# Nanobody mutants against a thioredoxin-like fold protein

The target is a thioredoxin-like fold domain-containing protein from Pseudomonadota.

Target sequence: MRYRARYAALLCLALSGAEPALSGQLHLATDLNQTGALSETRGIPIVLFFSTADCEYCEAVRTEFLNHITTDTDKTERALLREIRLDSVDQLVGFDRQQTTHAGFADRRGIELVPTIQFTDGRGTELEDQIVGLGTLGFYGAYLDRGIDRALDKLRNQIKD

Starting nanobody, numbered sequentially along the chain: QVQLVESGGGVVQPGRSLRLSCAASGFTYPIPWSGWYRQAPGKQRELVASIYVSFGSTNYADSVKGRFTISRDNSKNTMYLQMNSLKPEDTAVYYCATAAYPPGLVRLYWGQGTQVTVSS

Predicted complex (target, then binder):
């Protein structure tokens, strides 16, 4: 059972540099190649959340919607959630094992507006239309859930083939 | 009408210095962050230096740490990149970028770029 709620106390585990194995939690991305392998093994999509520091709309998406996914046990096996910061030079291994930074990765994906959510397969190919901006809070959760559900359906059909 | 205008590019010999400037105008929103990107021929564009207005915090790509310094002059609404100990691999088009807060999102704005060529 992988439901241990000691993730804040797991600094020793994070020191290995391994990508977190638990779905449903939003993590700052470090290795999207490993995340991609988890996505393929589990048959679940990746949710890429693009943000910047000092972005109140990004914080609203994180706290109102993405953190609800991480605390909802019925949804923890539906997606792998990773955060990319457009304004960060922090190191990132891309889907193809390319060494890059958060800013470099976001630039290559054409992200100039945040908050933005992309739904991808394990190779980083978009499965559904991205969500750009905050829009109306009342509909954001429904758009996020539908995006994950449709991405899941596409992956599960690919696995059957 | 939002504008970012880079200047200060040119051709220099290895080991020399250049200072790039980026003058910002037409912004009606706060500018919390600015950065310098570069794109070498055949390469992907990369962020090399950034600065946060609120605290003056700076960040640098490993390839330029200790050689490049980003700074700003808020009275002139101008950002600078001091490039010392230039190497041939620093040859690129340099773009300034800034983030601003239009309603509902954060948006990046870009300058047109200035060429820096480091060759003997």

Every structure and outcome here comes from a model's prediction, not from an experiment.

(1) R107G removes an arginine side chain from CDR3 of the starting binder, which is the current lead and has no reliably modelled contacts. Does R107G sacrifice binding strength? Prediction: Yes, strength is sacrificed. The mutant cannot be placed confidently on the target either, so the cause is unclear.

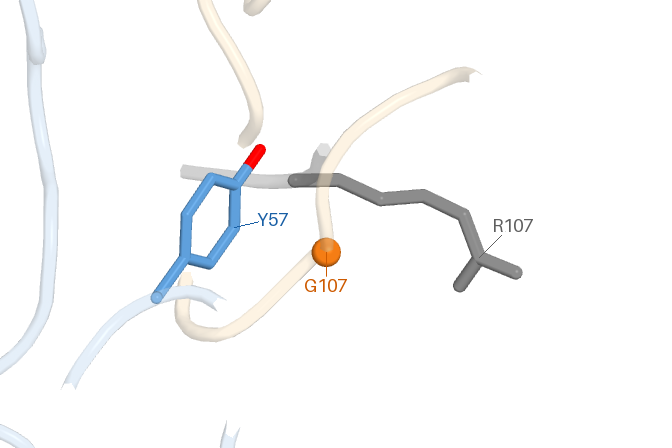
R107G near target Tyr57, with the old binder laid onto the new pose, the old side chain in gray, the new residue in orange and the target in blue. Each close-up shows one of several predicted models, with close polar atoms joined by dashes; only those that persist from model to model count as bonds in the text.

(2) V106I slightly enlarges binder Val106, a CDR3 residue with no established partners. Would this mutant hurt the binder's grip on the target? Prediction: Yes, it would weaken binding. The pose remains too uncertain to show why.

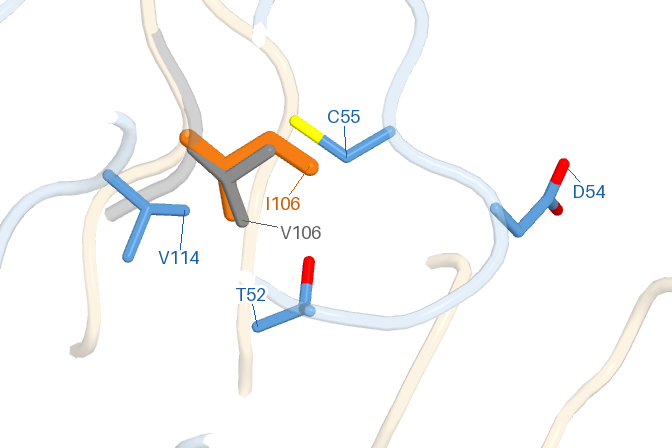
V106I with target Thr52, Asp54, Cys55 and Val114.

(3) Y52F takes the hydroxyl off binder Tyr52 in CDR2, whose contacts are unresolved. If we introduce Y52F, should we expect the binder to improve? Prediction: No, expect a decline. Without a dependable complex, the loss cannot be traced to a particular hydrogen bond.

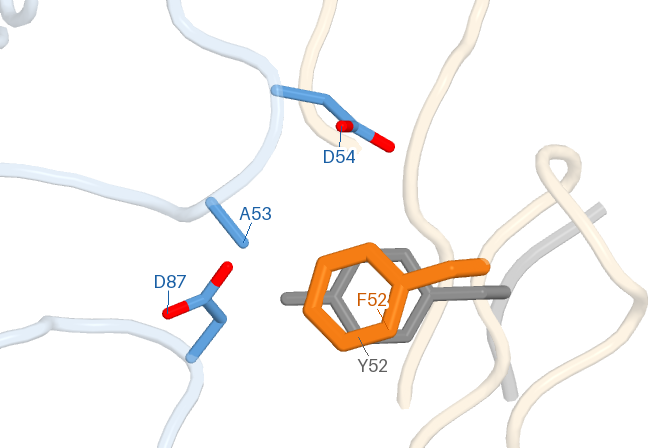
Y52F with target Ala53, Asp54 and Asp87.

(4) L105G strips the side chain from binder Leu105 in CDR3, whose place on the target is undetermined. Is the effect on affinity positive, negative, or null? Prediction: Negative. Glycine may loosen the loop, but neither structure is trustworthy enough to confirm that.

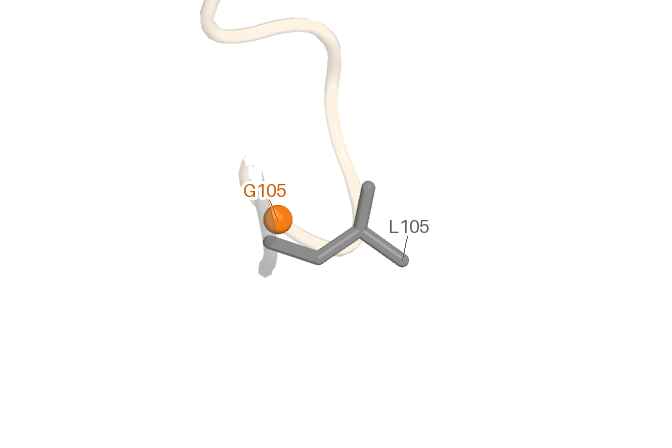
L105G, with the old binder laid onto the new pose and no target residue close enough to draw.

(5) Y101L puts an aliphatic side chain in place of binder Tyr101 in CDR3, which has no defined contacts. Does it strengthen or weaken the complex? Prediction: It weakens it. The binder still finds no settled position on the target.

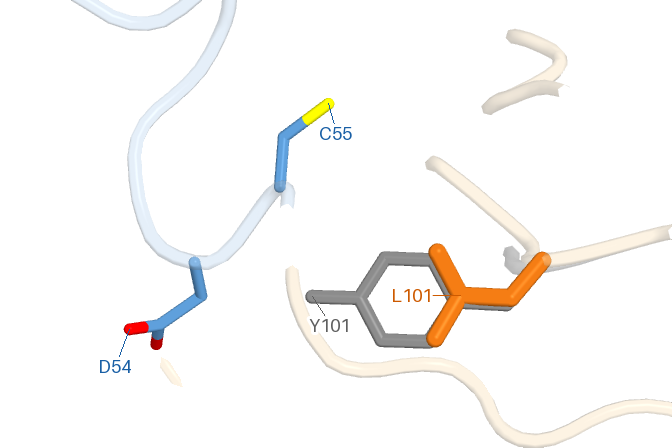
Y101L with target Asp54 and Cys55.

(6) Y101F keeps the ring of the same binder tyrosine and drops only its hydroxyl. Does it compromise binding relative to the current lead? Prediction: Yes, it compromises it. As with leucine, there are no reliable contacts to explain the decline.

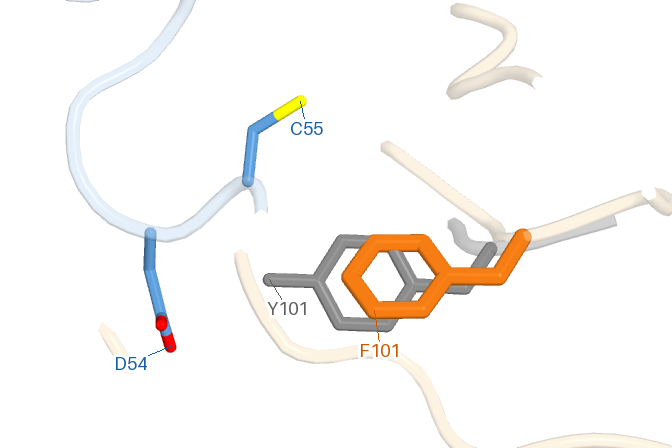
Y101F with target Asp54 and Cys55.

(7) R107I exchanges binder Arg107, whose partners are unknown, for a branched hydrophobic residue. Does this sacrifice binding strength? Prediction: Yes, strength is lost. Both glycine and isoleucine fall short, so arginine's charge or length may matter, although the pose is still doubtful.

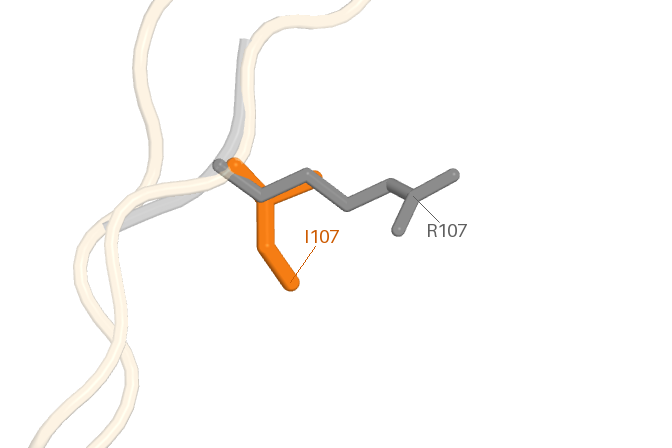
R107I, with the old binder laid onto the new pose and no target residue within drawing range.

(8) V106R replaces binder Val106, still without clear contacts, with a long, positively charged residue. Would this mutant hurt the binder's grip? Prediction: Yes, binding would weaken. Its placement is too uncertain to tell whether size or charge is responsible.

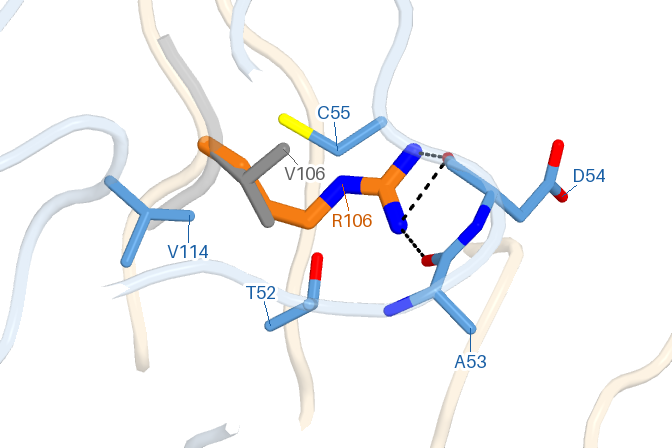
V106R with target Thr52, Ala53, Asp54, Cys55 and Val114.

(9) V106L keeps that binder position hydrophobic but moves the branch away from the backbone. If we introduce V106L, should we expect improvement? Prediction: No, expect a decline. No dependable interface emerges to explain it, and the starting design remains the current lead.

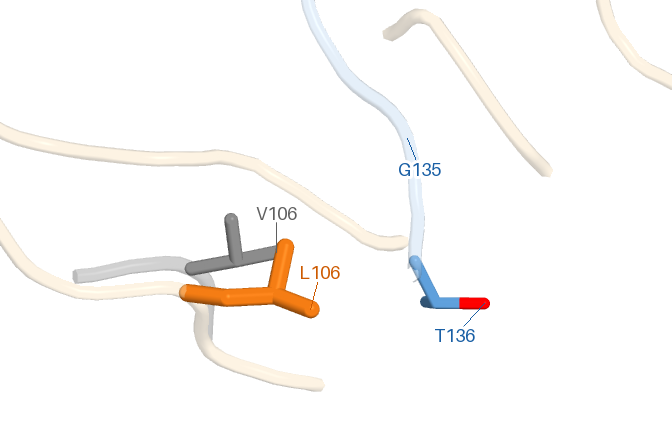
V106L near target Gly135 and Thr136, with the old binder laid onto the new pose.

(10) Y101K replaces binder Tyr101, whose contacts are undefined, with a flexible, positively charged lysine. Is the effect on affinity positive, negative, or null? Prediction: Strongly positive, and this mutant becomes the current lead. The binder now has a well-defined pose, with Lys101 resting against target Asp54 and forming salt bridges to target Asp54 and Glu56. Matching this acidic patch is the likely reason, since uncharged leucine and phenylalanine give no benefit.

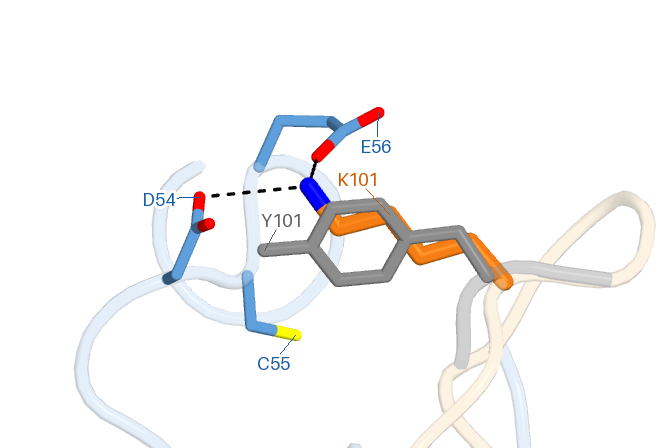
Y101K with target Asp54, Cys55 and Glu56.

(11) W33R puts arginine in place of binder Trp33 in CDR1, which lies against target Asp87. Does it strengthen or weaken the complex? Prediction: It weakens it greatly. The binder loses its defined pose. Tryptophan's broad, rigid ring probably provides packing or loop support that arginine cannot, even with an acidic partner nearby.

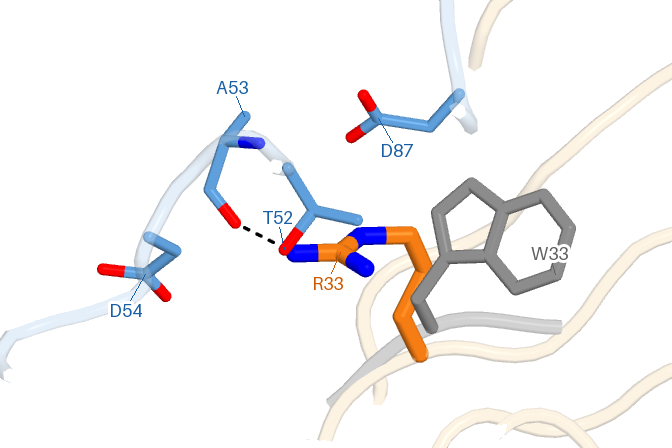
W33R with target Thr52, Ala53, Asp54 and Asp87.

(12) A99L enlarges binder Ala99 in CDR3, which makes no consistent contact with the target. Does it compromise binding relative to the current lead? Prediction: No, it is an improvement, and A99L is carried forward with Y101K. Leu99 reaches target Thr52, while binder Trp110 gains contact with target Asp107. The larger side chain plausibly fills space that alanine leaves empty.

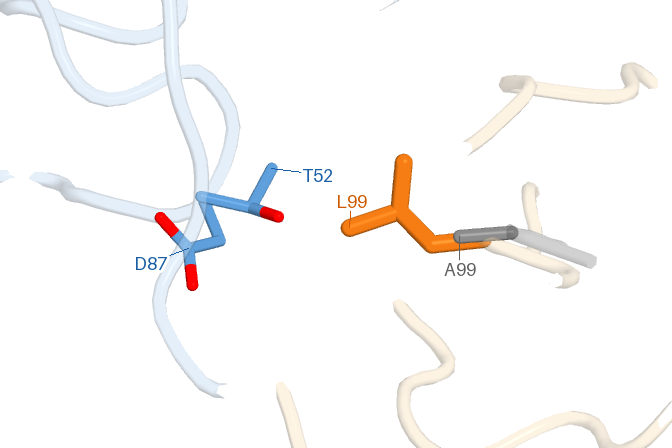
A99L with target Thr52 and Asp87.

(13) L105A shortens binder Leu105, which now sits against target Leu113 and Gly133. Does it sacrifice binding strength? Prediction: No, strength is roughly preserved, and the current lead stays. Ala105 still touches target Leu113 but loses Gly133, suggesting that the latter contact contributes little.

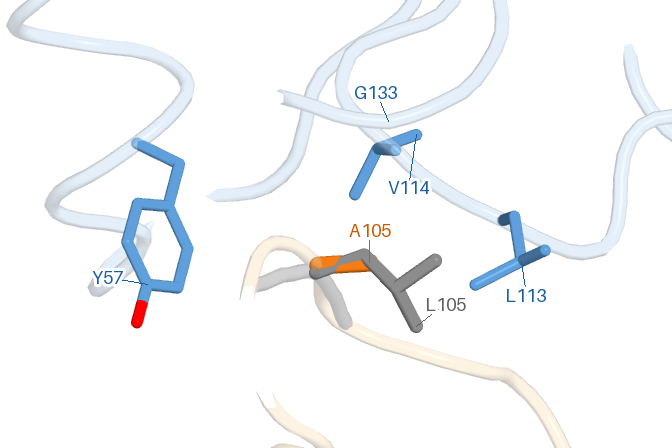
L105A with target Tyr57, Leu113, Val114 and Gly133.

(14) P103V replaces binder Pro103 in CDR3, which only grazes target Tyr57. Would this mutant hurt the binder's grip? Prediction: Yes, it would weaken binding. Valine also just brushes Tyr57, and binder Leu105 gains contact with that target ring, so the contacts do not explain the loss. Proline may help by restricting the shape of the loop.

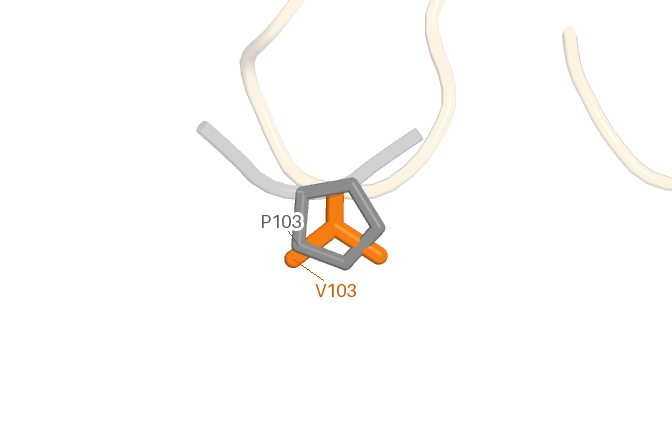
P103V, with no target residue near enough to draw.

(15) V106Q puts a polar amide at binder Val106, which nestles against target Cys55 and Val114 and shares a backbone hydrogen bond with the latter. Should we expect the binder to improve? Prediction: No, expect no meaningful difference, so valine stays. Gln106 keeps those contacts and adds hydrogen bonds to target Thr52 and the backbone of target Asp54, which binder Tyr52 now also touches. The cost of taking the amide out of water may cancel these gains.

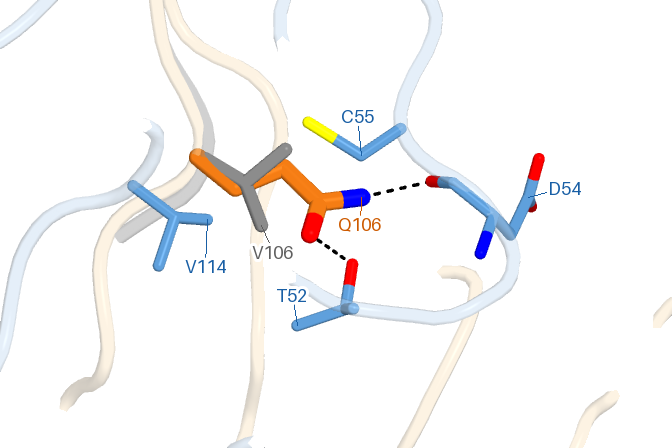
V106Q with target Thr52, Asp54, Cys55 and Val114.

(16) L105Y introduces an aromatic ring where binder Leu105 meets target Leu113 and Gly133. Is the effect on affinity positive, negative, or null? Prediction: Essentially null, and leucine is retained. Like alanine, tyrosine keeps only the contact with target Leu113. Size seems to matter little here, although glycine fares worse in the starting design.

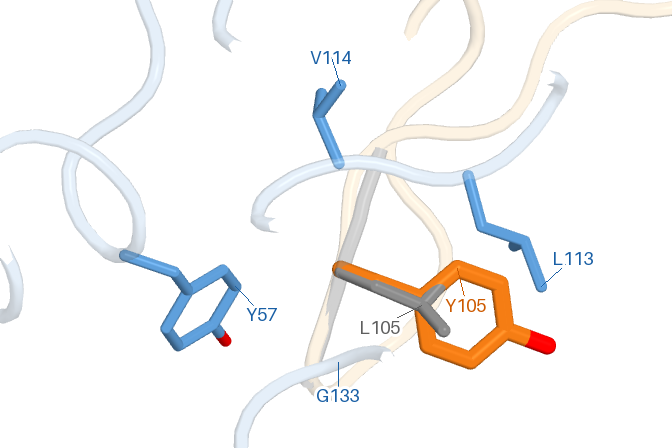
L105Y with target Tyr57, Leu113, Val114 and Gly133.

(17) L108N substitutes a polar residue for binder Leu108 in CDR3, which leans on target Glu112 and pairs with it backbone to backbone. Does it strengthen or weaken the complex? Prediction: It weakens it sharply. Asn108 keeps both interactions, but the surrounding interface shifts. Binder Arg45 loses its packing against target Asp107, binder Trp110 loses its hydrogen bond to target Glu112, and binder Leu99 trades target Thr52 for Asp87. A new hydrogen bond from binder Gln44 to target Arg108 does not compensate. Leucine's hydrophobic bulk may hold nearby parts of the binder in position.

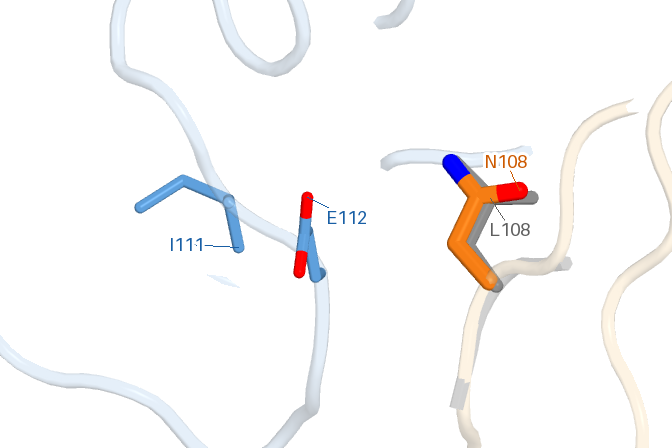
L108N with target Ile111 and Glu112.

(18) P32S replaces binder Pro32 in CDR1, which makes only glancing contact with target Asp54. Does it compromise binding relative to the current lead? Prediction: No, it is an improvement, and the change is kept. Ser32 likewise scarcely reaches Asp54. Elsewhere, binder Gln44 gains a hydrogen bond to target Gln98, and binder Arg45 stops packing against target Asp107. The local contacts offer no explanation, though a more flexible CDR1 might let the binder seat itself better.

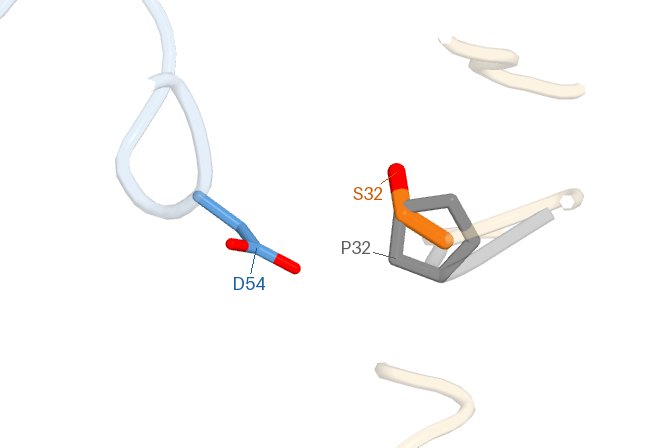
P32S with target Asp54.

The best design overall combines P32S, A99L and Y101K. It has a confidently modelled interface and is predicted to bind far better than the starting nanobody.

Final sequence: QVQLVESGGGVVQPGRSLRLSCAASGFTYPISWSGWYRQAPGKQRELVASIYVSFGSTNYADSVKGRFTISRDNSKNTMYLQMNSLKPEDTAVYYCATLAKPPGLVRLYWGQGTQVTVSS

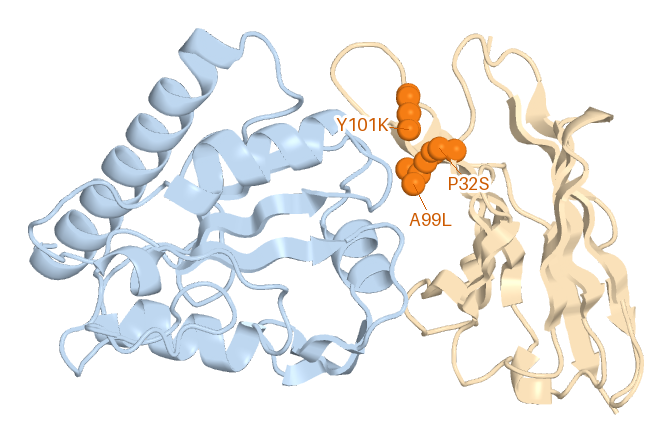
The whole final complex, with the target in pale blue, the binder in pale orange and the side chains that differ from the start as orange spheres.

The predictions favor, above all, a positive charge at binder position 101. In the final model Lys101 forms a salt bridge with target Asp54 and a hydrogen bond to its backbone. They also favor leucine at binder position 99 against target Thr52, tryptophan at 33 against target Asp87, leucine at 108 against target Glu112, and serine over proline at 32.

Binder residues 105 to 108 run along the target loop from Glu112 to Val114, with backbone hydrogen bonds from positions 106 and 108. Once Lys101 and Leu99 are present, position 105 accepts alanine or tyrosine and 106 accepts glutamine, without predicted gain. Binder Tyr52 touches target Ala53 and hydrogen bonds to target Asp87, which argues for keeping its hydroxyl. The framework completes the modelled interface: binder Gln44 bonds to target Gln98 and Arg108, binder Arg45 forms a salt bridge with target Asp107, binder Leu47 rests on target Val89 and Ala103, and binder Trp110 meets target Asp107 and Glu112.

The predictions weigh most heavily against arginine at binder position 33 and asparagine at 108, and they also prefer proline to valine at 103. With less structural support, they disfavor phenylalanine at 52, leucine or phenylalanine at 101, glycine at 105, isoleucine, leucine or arginine at 106, and glycine or isoleucine at 107, all tested only in the poorly placed starting binder.